The target was a leucine rich repeat variant from Actinomycetota.

Target sequence: MALTAIPADQLAAALREGEEASGSELFNLATSKDSKIRESLAARPDAPLSVLILLAQDSKSNVRKALAANPAVGIATSVLSILATDKDTDVVLALIENAATPAATLRVLLDHGKKNVRRAAESRLLVL

Starting minibinder sequence: SEELREVAIALGFVRKQIKEGKYDEKQVRKFLKKSKKIAGKHPDLKKIIEELEKLLEEKEKEN

Structure prediction before any mutation:
């Protein structure tokens, strides 16, 4: 049996925690109308992973780029997956330049459609 | 896993935003689509994401 990761009662508690967080400072910052505030939050290595997951899909590329440069990005498989397929090349390049980005992510980017992304990923893998 | 729990927290936040009408439709649809891929073979999490998709459609019909 593959681990069922989340028992049903823990799933319900996590959903309630997220709903109750709508008044919390960190989640309020994640929905600020000011993208500079959201950008600052995306750069924080101590932001909860749930907040970083939200910011990975922010409408503004400066926010997603800050997340791509976040020192904690390497522990967030879902965030890495989202950012590696970002439509903005600068976001993907920022992810490649981040020391916390795992080699597995860089190897996926060797097949990226844009030549400059492939070259950046190759260069990073050579110096690991 | 801890990452799946954090996805559930993010889903709960998004559910509240949908219920309150404080959301961008395109951004929520993208988030739910990507969250479903992250959920993979976790049927309880996939079911919740599908319920949120339905809730979103209901909210969009009210506009």
């Amino acid at each position: 049996m593959a681990l069922t990761a989340i028992p049903a009662d823990q799933l319900a508690a996590a959903l309630r925690e997220g709903e109750e967080a709508s008044g919390s400072e960190l989640f309020n910052l994640a929905t600020s109308k000011d993208s500079k505030i959201r950008e600052s939050l995306a750069a924080r290595p101590d932001a909860p992973l749930s907040v970083l997951i939200l910011l990975a899909q922010d409408s503004k590329s400066n926010v997603r780029k800050a997340l791509a440069a976040n020192p904690a990005v390497g522990i967030a498989t879902s965030v890495l997956s989202i950012l590696a397929t970002d439509k903005d090349t600068d976001v993907v390049l920022a992810l490649i330049e981040n020391a916390a980005t795992p080699a597995a992510t860089l190897r996926v980017l060797l097949d990226h459609g844009k030549k400059n992304v492939r070259r950046a990923a190759e260069s990073r893998l050579l110096v690991l | 896993s801890e990452e799946l729990r954090e996805v559930a927290i993010a889903l709960g936040f998004v559910r509240k935003q949908i219920k309150e009408g404080k959301y961008d439709e395109k951004q929520v649809r993208k988030f739910l689509k990507k969250s479903k891929k992250i959920a993979g073979k976790h049927p309880d999490l996939k079911k919740i994401i599908e319920e949120l998709e339905k809730l979103l459609e209901e909210k969009e019909k009210e506009n």

Nothing was measured: all structures and effects on binding are a model's predictions.

## Design 1

Phe13→Arg, Gln27→Gly and Lys34→Thr were made together. Phe13, in binder helix 1, had contacted a target patch including Phe27, Thr31 and Leu54. In helix 2, Gln27 had grazed target Gln57 and Lys34 had rested against it.

Predicted binding was weaker than for the starting baseline. Arg13 hydrogen-bonded to target Asn28 but left Leu54, while Thr34 hydrogen-bonded to target Gln57. Lost hydrophobic contact may have mattered in this setting, but no swap was isolated.

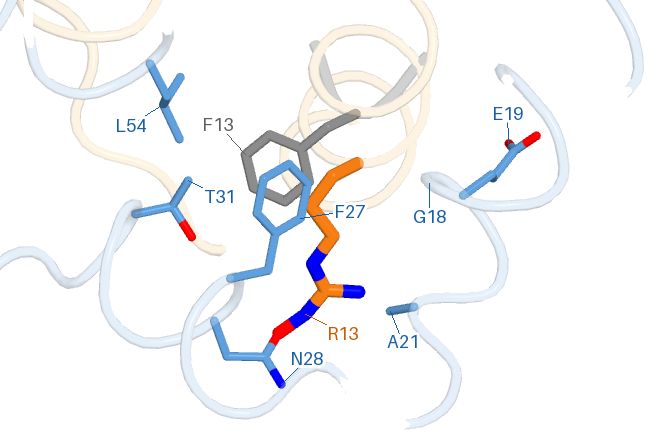
Phe13→Arg (old side chain gray, new orange) with target Phe27, Asn28 and Leu54 (blue). Each close-up shows one of several predicted models, with close polar atoms joined by dashes; only those that persist from model to model count as bonds in the text.

## Design 2

Glu3→Lys accompanied Phe13→Leu. Binder Glu3, early in helix 1, had hydrogen-bonded to the target's Thr77–Ser78 backbone and Ser78 side chain.

The design scored below the baseline. Lys3 lost those bonds, plausibly because lysine cannot accept hydrogen bonds as glutamate does. Leu13 still touched target Phe27 and Leu54, but not Gly18 or Thr31.

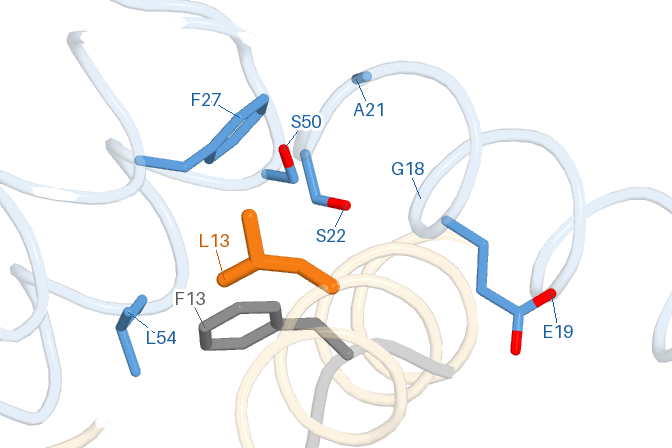
Phe13→Leu with target Ser22, Phe27, Ser50 and Leu54.

## Design 3

Lys34→Glu reversed a charge beside target Gln57, and His42→Asn changed a binder loop residue that had skimmed target Leu3, Thr4 and Ala5.

Predicted binding was essentially unchanged, and the baseline stayed. Glu34 still met target Gln57, suggesting that this contact depended little on charge.

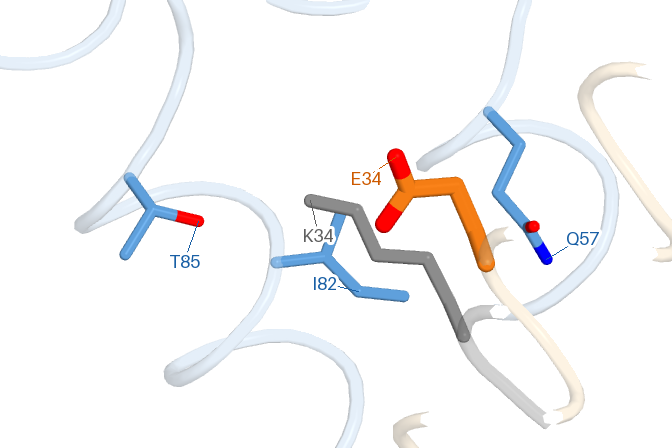
Lys34→Glu with target Gln57, Ile82 and Thr85.

## Design 4

Glu3→Asn shortened the partner of target Thr77 and Ser78. Ile38→Lys replaced a helix 2 residue lying against target Ser78 and Ile82.

The modelled interaction got weaker. Asn3 kept only its hydrogen bond to the target's Ser78 backbone, and Lys38 touched only target Ile82. Reduced hydrogen bonding or a charge beside a hydrophobic residue could have been responsible.

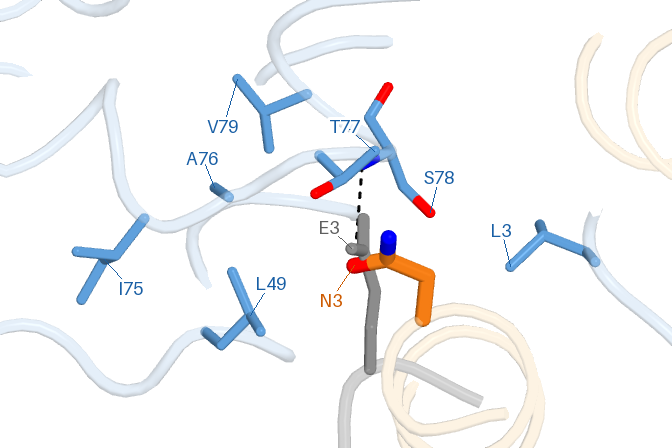
Glu3→Asn with target Leu49, Thr77 and Ser78.

## Design 5

The swaps were Leu11→Gly and Phe31→Lys. Binder Leu11 had scarcely reached target Leu15, whereas Phe31 had sat against target Leu54 and Gln57.

By the model, the design was far less likely to bind, and no reliable pose emerged. Glycine may have destabilized helix 1, or lysine may have suited target Leu54 poorly.

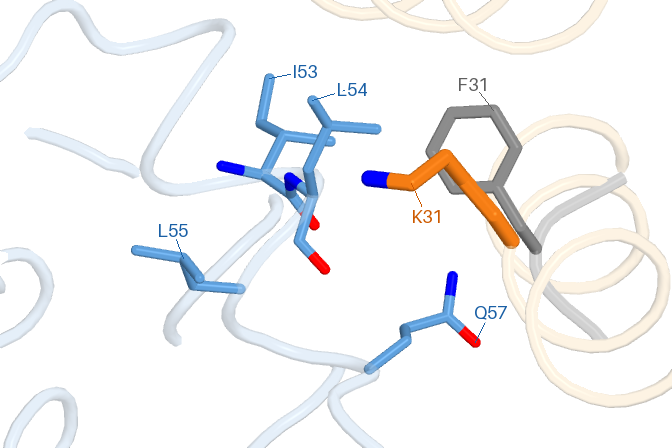
Phe31→Lys, overlaid on the baseline pose, with target Leu54 and Gln57.

## Design 6

Val7→Lys and Lys19→Asn altered helix 1. Val7 had brushed target Ile53, and Lys19 had formed a salt bridge with target Glu19.

Predicted binding weakened. The pose shifted, Lys7 met target Ser78, and Asn19 found no steady partner. Binder Glu3 also lost its bonds to the target backbone, which probably compounded the missing salt bridge.

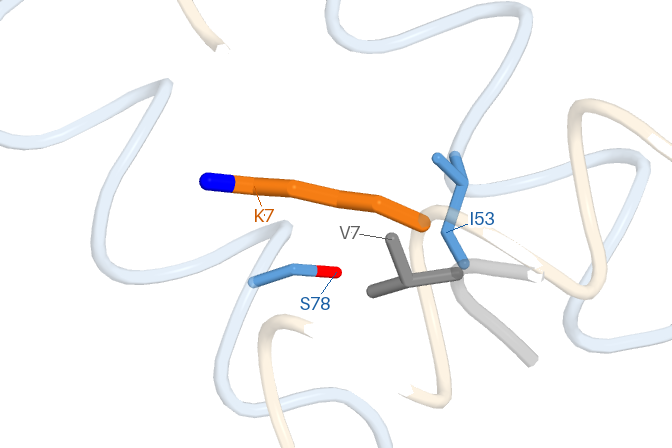
Val7→Lys with target Ile53 and Ser78.

## Design 7

Lys30→Ser, His42→Met and Leu45→Trp changed helix 2, the loop and helix 3. The old residues had only grazed the target, at Gln57, Leu3–Ala5 and Leu11 respectively.

The design scored about level with the baseline and was not kept. Ser30 hydrogen-bonded to the target's Gln57 backbone, Met42 reached target Leu3, and Trp45 lay against target Leu11. These added contacts brought no evident net benefit.

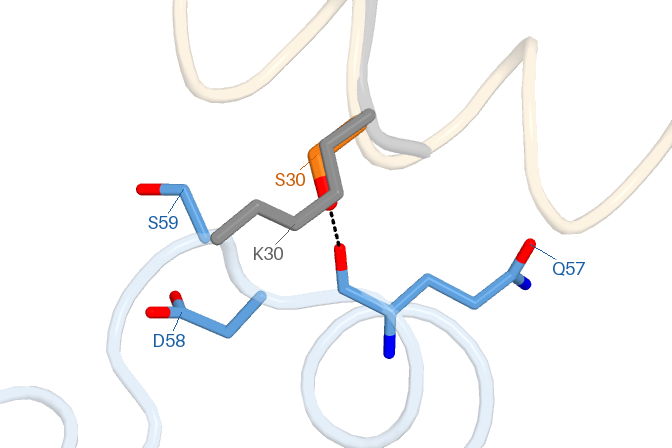
Lys30→Ser with target Gln57 and Ser59, the old binder overlaid on the new pose.

## Design 8

Glu3→Lys, Arg15→Phe and Gln27→Glu were combined. Glu3 had bonded to target Thr77 and Ser78, Arg15 had paired with target Glu19, and Gln27 had made only marginal contact.

Predicted binding was much weaker, and the binder could not be placed with confidence. Removing polar anchors from both ends of helix 1 was a plausible cause.

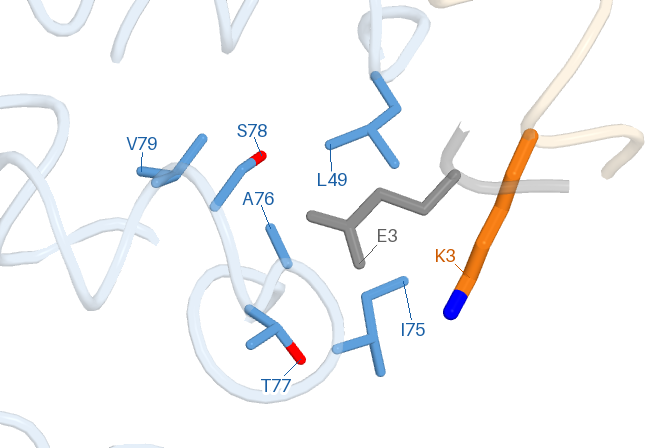
Glu3→Lys, overlaid on the baseline pose, with target Thr77 and Ser78.

## Design 9

Val7→Ile enlarged a residue just within reach of target Ile53. Ser35→Thr changed a helix 2 position with no consistent target contact.

The modelled interaction got stronger, making this the new baseline. Ile7 settled against target Ile53, and Thr35 hydrogen-bonded to target Gln57. Either small enlargement could have improved the fit while preserving the position's chemistry.

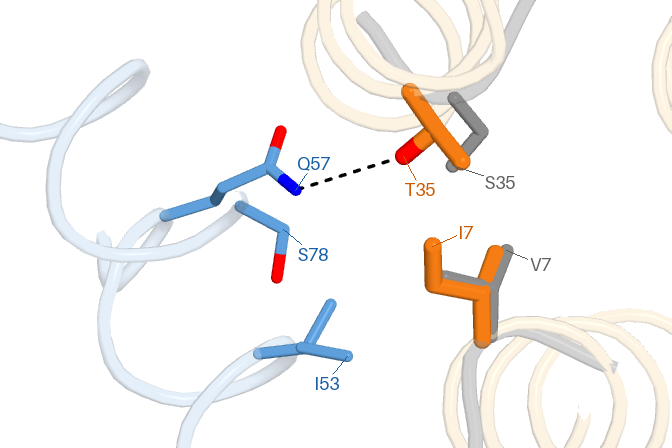
Val7→Ile and Ser35→Thr with target Ile53, Gln57 and Ser78.

## Design 10

This design carried Glu3→Leu, Glu6→His and Lys34→Asn. Glu3 had bonded to target Thr77 and Ser78, Glu6 had bonded to target Ser50, and Lys34 had touched target Gln57.

It scored below the baseline. Leu3 and His6 of the binder made none of those hydrogen bonds, a loss that apparently outweighed a new bond from Asn34 to target Gln57.

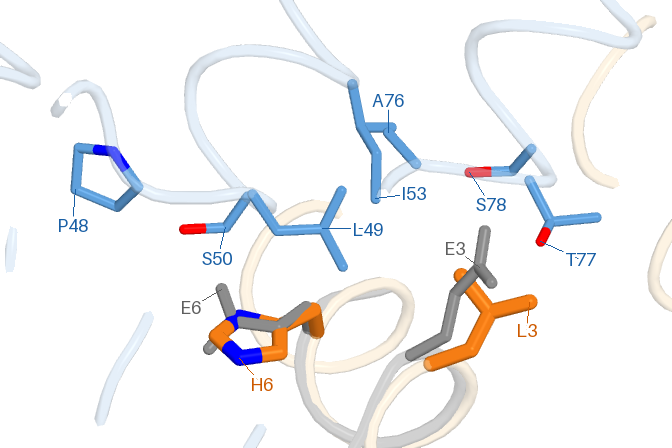
Glu3→Leu and Glu6→His with target Leu49, Ser50 and Ser78.

## Design 11

Leu4→Val was paired with Phe31→Met. Leu4 had lightly touched target Thr4 and Ile6, while Phe31 had contacted target Leu54 and Gln57.

Predicted binding held steady, so the baseline remained. Val4 engaged target Leu3 and Ile6, and Met31 kept only target Gln57. An aromatic ring therefore seemed dispensable at position 31, although Val4 may have compensated.

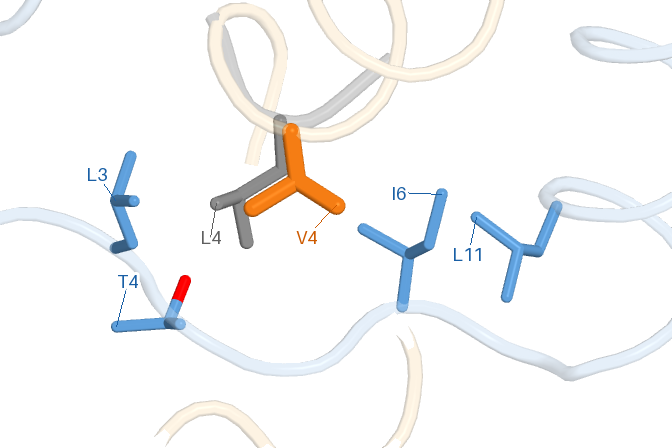
Leu4→Val with target Leu3, Thr4 and Ile6.

## Design 12

Phe13→Asn replaced the ring facing target Phe27 and Leu54, and Lys16→Ile changed a residue lying along target Glu19.

The design scored far below the baseline, with no dependable pose. Asparagine may have been too short to span the patch, and isoleucine removed a positive charge beside an acidic residue.

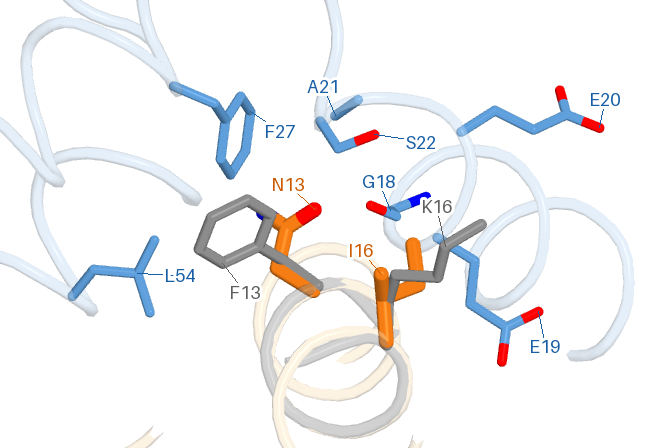
Phe13→Asn and Lys16→Ile, overlaid on the baseline pose, with target Glu19, Phe27 and Leu54.

## Design 13

The swaps were Gly12→Ala and Ile48→Leu. Gly12 had skimmed target Leu15, Gly18 and Glu19, while Ile48, in helix 3, had rested on target Leu11 and Leu15.

The modelled interaction became much weaker. Ala12 pressed against target Leu15 and Gly18, Leu48 nearly lost contact, and binder Lys19 lost its salt bridge. The added methyl may have crowded a close approach, or leucine's different branching may have fitted poorly.

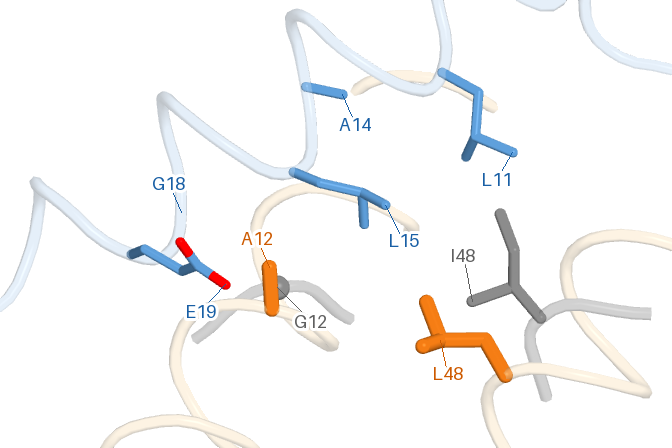
Gly12→Ala and Ile48→Leu with target Leu11, Leu15 and Gly18.

## Design 14

Val14→Phe enlarged a residue at the edge of target Leu54, and Arg15→Ile replaced a salt-bridge partner of target Glu19.

Binding was far less likely, by the model. Phe14 reached target Leu54, but Ile15 hardly met the target, and binder Glu3 left target Thr77. The extra hydrophobic contact probably could not repay these polar losses.

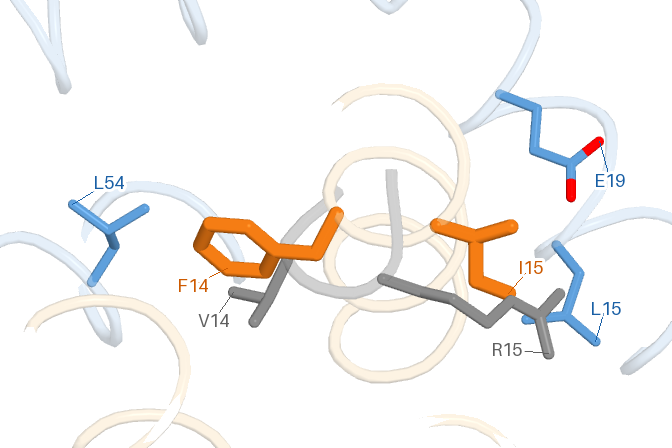
Arg15→Ile and Val14→Phe with target Leu15, Glu19 and Leu54.

## Design 15

Lys34→Thr and Ala39→Val both lay in helix 2. Lys34 had touched target Gln57, whereas Ala39 had lacked a steady partner.

The design scored above the baseline and replaced it. Thr34 hydrogen-bonded to target Gln57 and contacted Ile82, while Val39 just reached target Leu3. Threonine's hydroxyl and methyl plausibly suited this mixed surface, although the same contacts had not rescued Design 1.

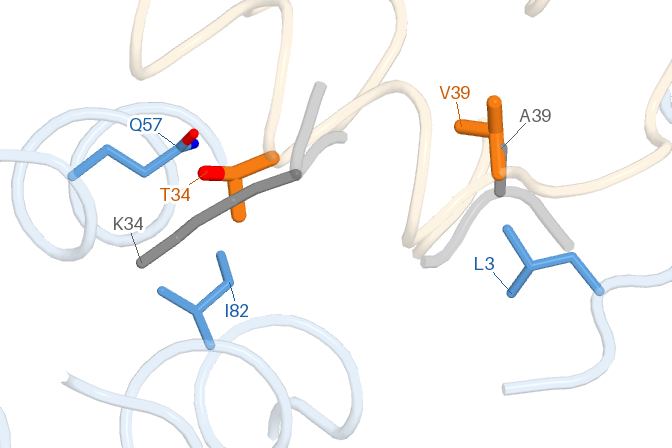
Lys34→Thr and Ala39→Val with target Leu3, Gln57 and Ile82.

## Design 16

Glu3→Phe, Ile9→Lys and Gln27→His came together. Glu3 had bonded to target Thr77 and Ser78, Ile9 had nestled among target Ala14, Glu17, Gly18 and Ser50, and Gln27 had been peripheral.

Predicted binding was far weaker. Phe3 touched target Ser78 without hydrogen bonding, Lys9 formed a salt bridge with target Glu17 but left Gly18 and Ser50, and His27 met target Thr31. The lost bonds and packing likely outweighed these gains.

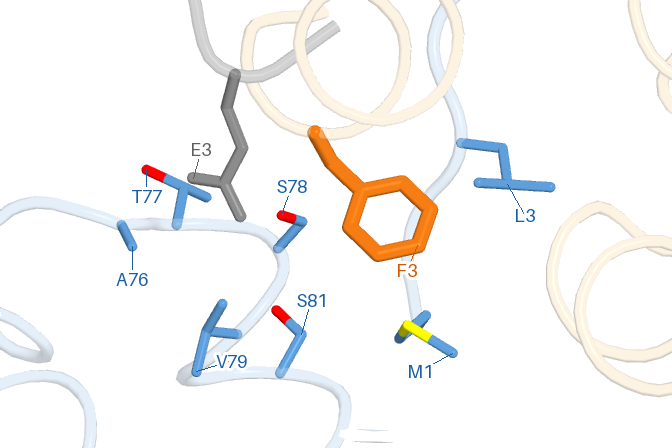
Glu3→Phe with target Met1, Leu3, Ser78 and Ser81.

## Design 17

Ile7→Leu and Ile9→Leu joined the reversal Thr34→Lys. In this baseline, Ile7 had only brushed target Ile53, Ile9 had covered target Ala14 and its neighbors, and Thr34 had engaged target Gln57 and Ile82.

The design scored far below the baseline. Leu7 contacted target Ile53, Leu9 traded target Ala14 for Phe27, and Lys34 made only glancing contact. Earlier baselines had tolerated Lys34, so altered branching in helix 1 probably contributed.

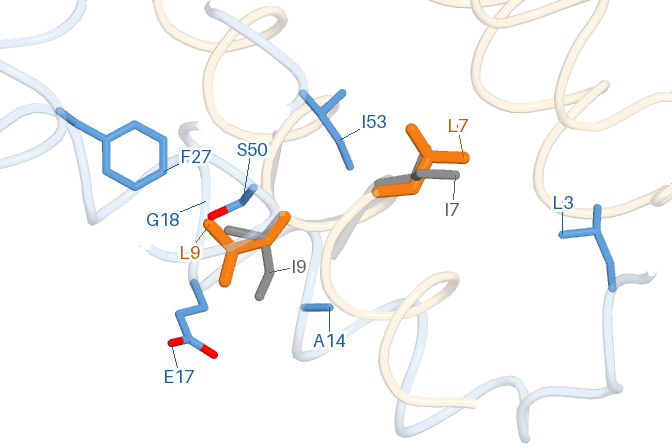
Ile9→Leu and Ile7→Leu with target Ala14, Phe27 and Ile53.

## Design 18

Leu4→Pro, Phe13→Arg and Gln27→Gly were combined. Leu4 had contacted target Leu3 and Ile6, Phe13 had occupied the patch around target Phe27 and Leu54, and Gln27 had grazed the target near Gln57.

Predicted binding was stronger, and all three swaps were kept. Pro4 met target Leu3 and Thr4. Arg13 lay against target Gly18, Ala21 and Pro48 and hydrogen-bonded to the Ser22 backbone, while Gly27 stayed marginal. Binder Glu3 and Ile7 gained contact with target Leu3.

Proline is often tolerated in a helix's first turn and may have encouraged this rearrangement. Arg13 and Gly27 had also appeared in the lower-scoring Design 1, so their effect probably depended on Pro4 or the swaps adopted since.

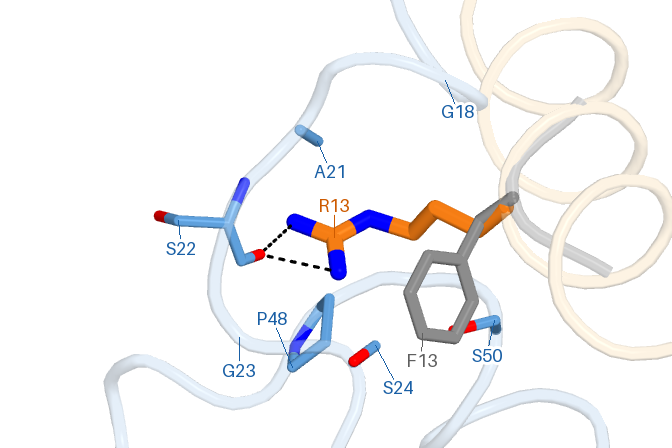
Phe13→Arg with target Gly18, Ala21, Ser22 and Pro48, the old binder overlaid on the new pose.

## What the predictions favored

Design 18 was the overall best, with a confidently modelled interface and far stronger predicted binding than the start. It carried Leu4→Pro, Val7→Ile, Phe13→Arg, Gln27→Gly, Lys34→Thr, Ser35→Thr and Ala39→Val.

Final sequence: SEEPREIAIALGRVRKQIKEGKYDEKGVRKFLKTTKKIVGKHPDLKKIIEELEKLLEEKEKEN

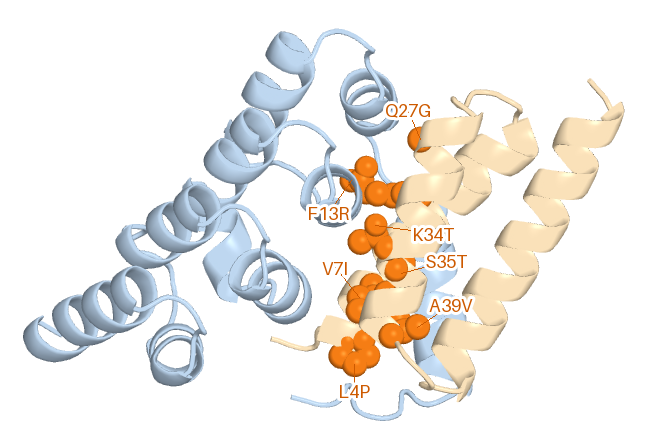
The final complex, with the target pale blue, the binder pale orange and side chains changed from the start as orange spheres.

Because swaps were never tested singly, each positional preference remained an inference. In binder helix 1, the predictions favored Glu3 as a hydrogen-bond acceptor for target Thr77 and Ser78, and positive residues at 15, 16 and 19 around target Glu19. Arg5, never varied, paired with target Glu17. Between these anchors, the best designs held Ile7, Ile9 and a minimal Gly12. Position 13 suited a large side chain: phenylalanine, or arginine in the final setting with Pro4 and Gly27.

Elsewhere, the model favored a nonpolar residue at 31, threonines at 34 and 35 near target Gln57, Ile38 against target Ile82, and Ile48 against target Leu11 and Leu15. Pro4, Ile7 and Val39 formed a nonpolar cluster around target Leu3.

The predictions argued against replacing Glu3, removing positive charge near target Glu19, or putting lysine at nonpolar binder positions 7, 9, 31 or 38. Even conservative changes, such as Gly12→Ala or leucine for an interface isoleucine, appeared only in designs with much weaker predicted binding.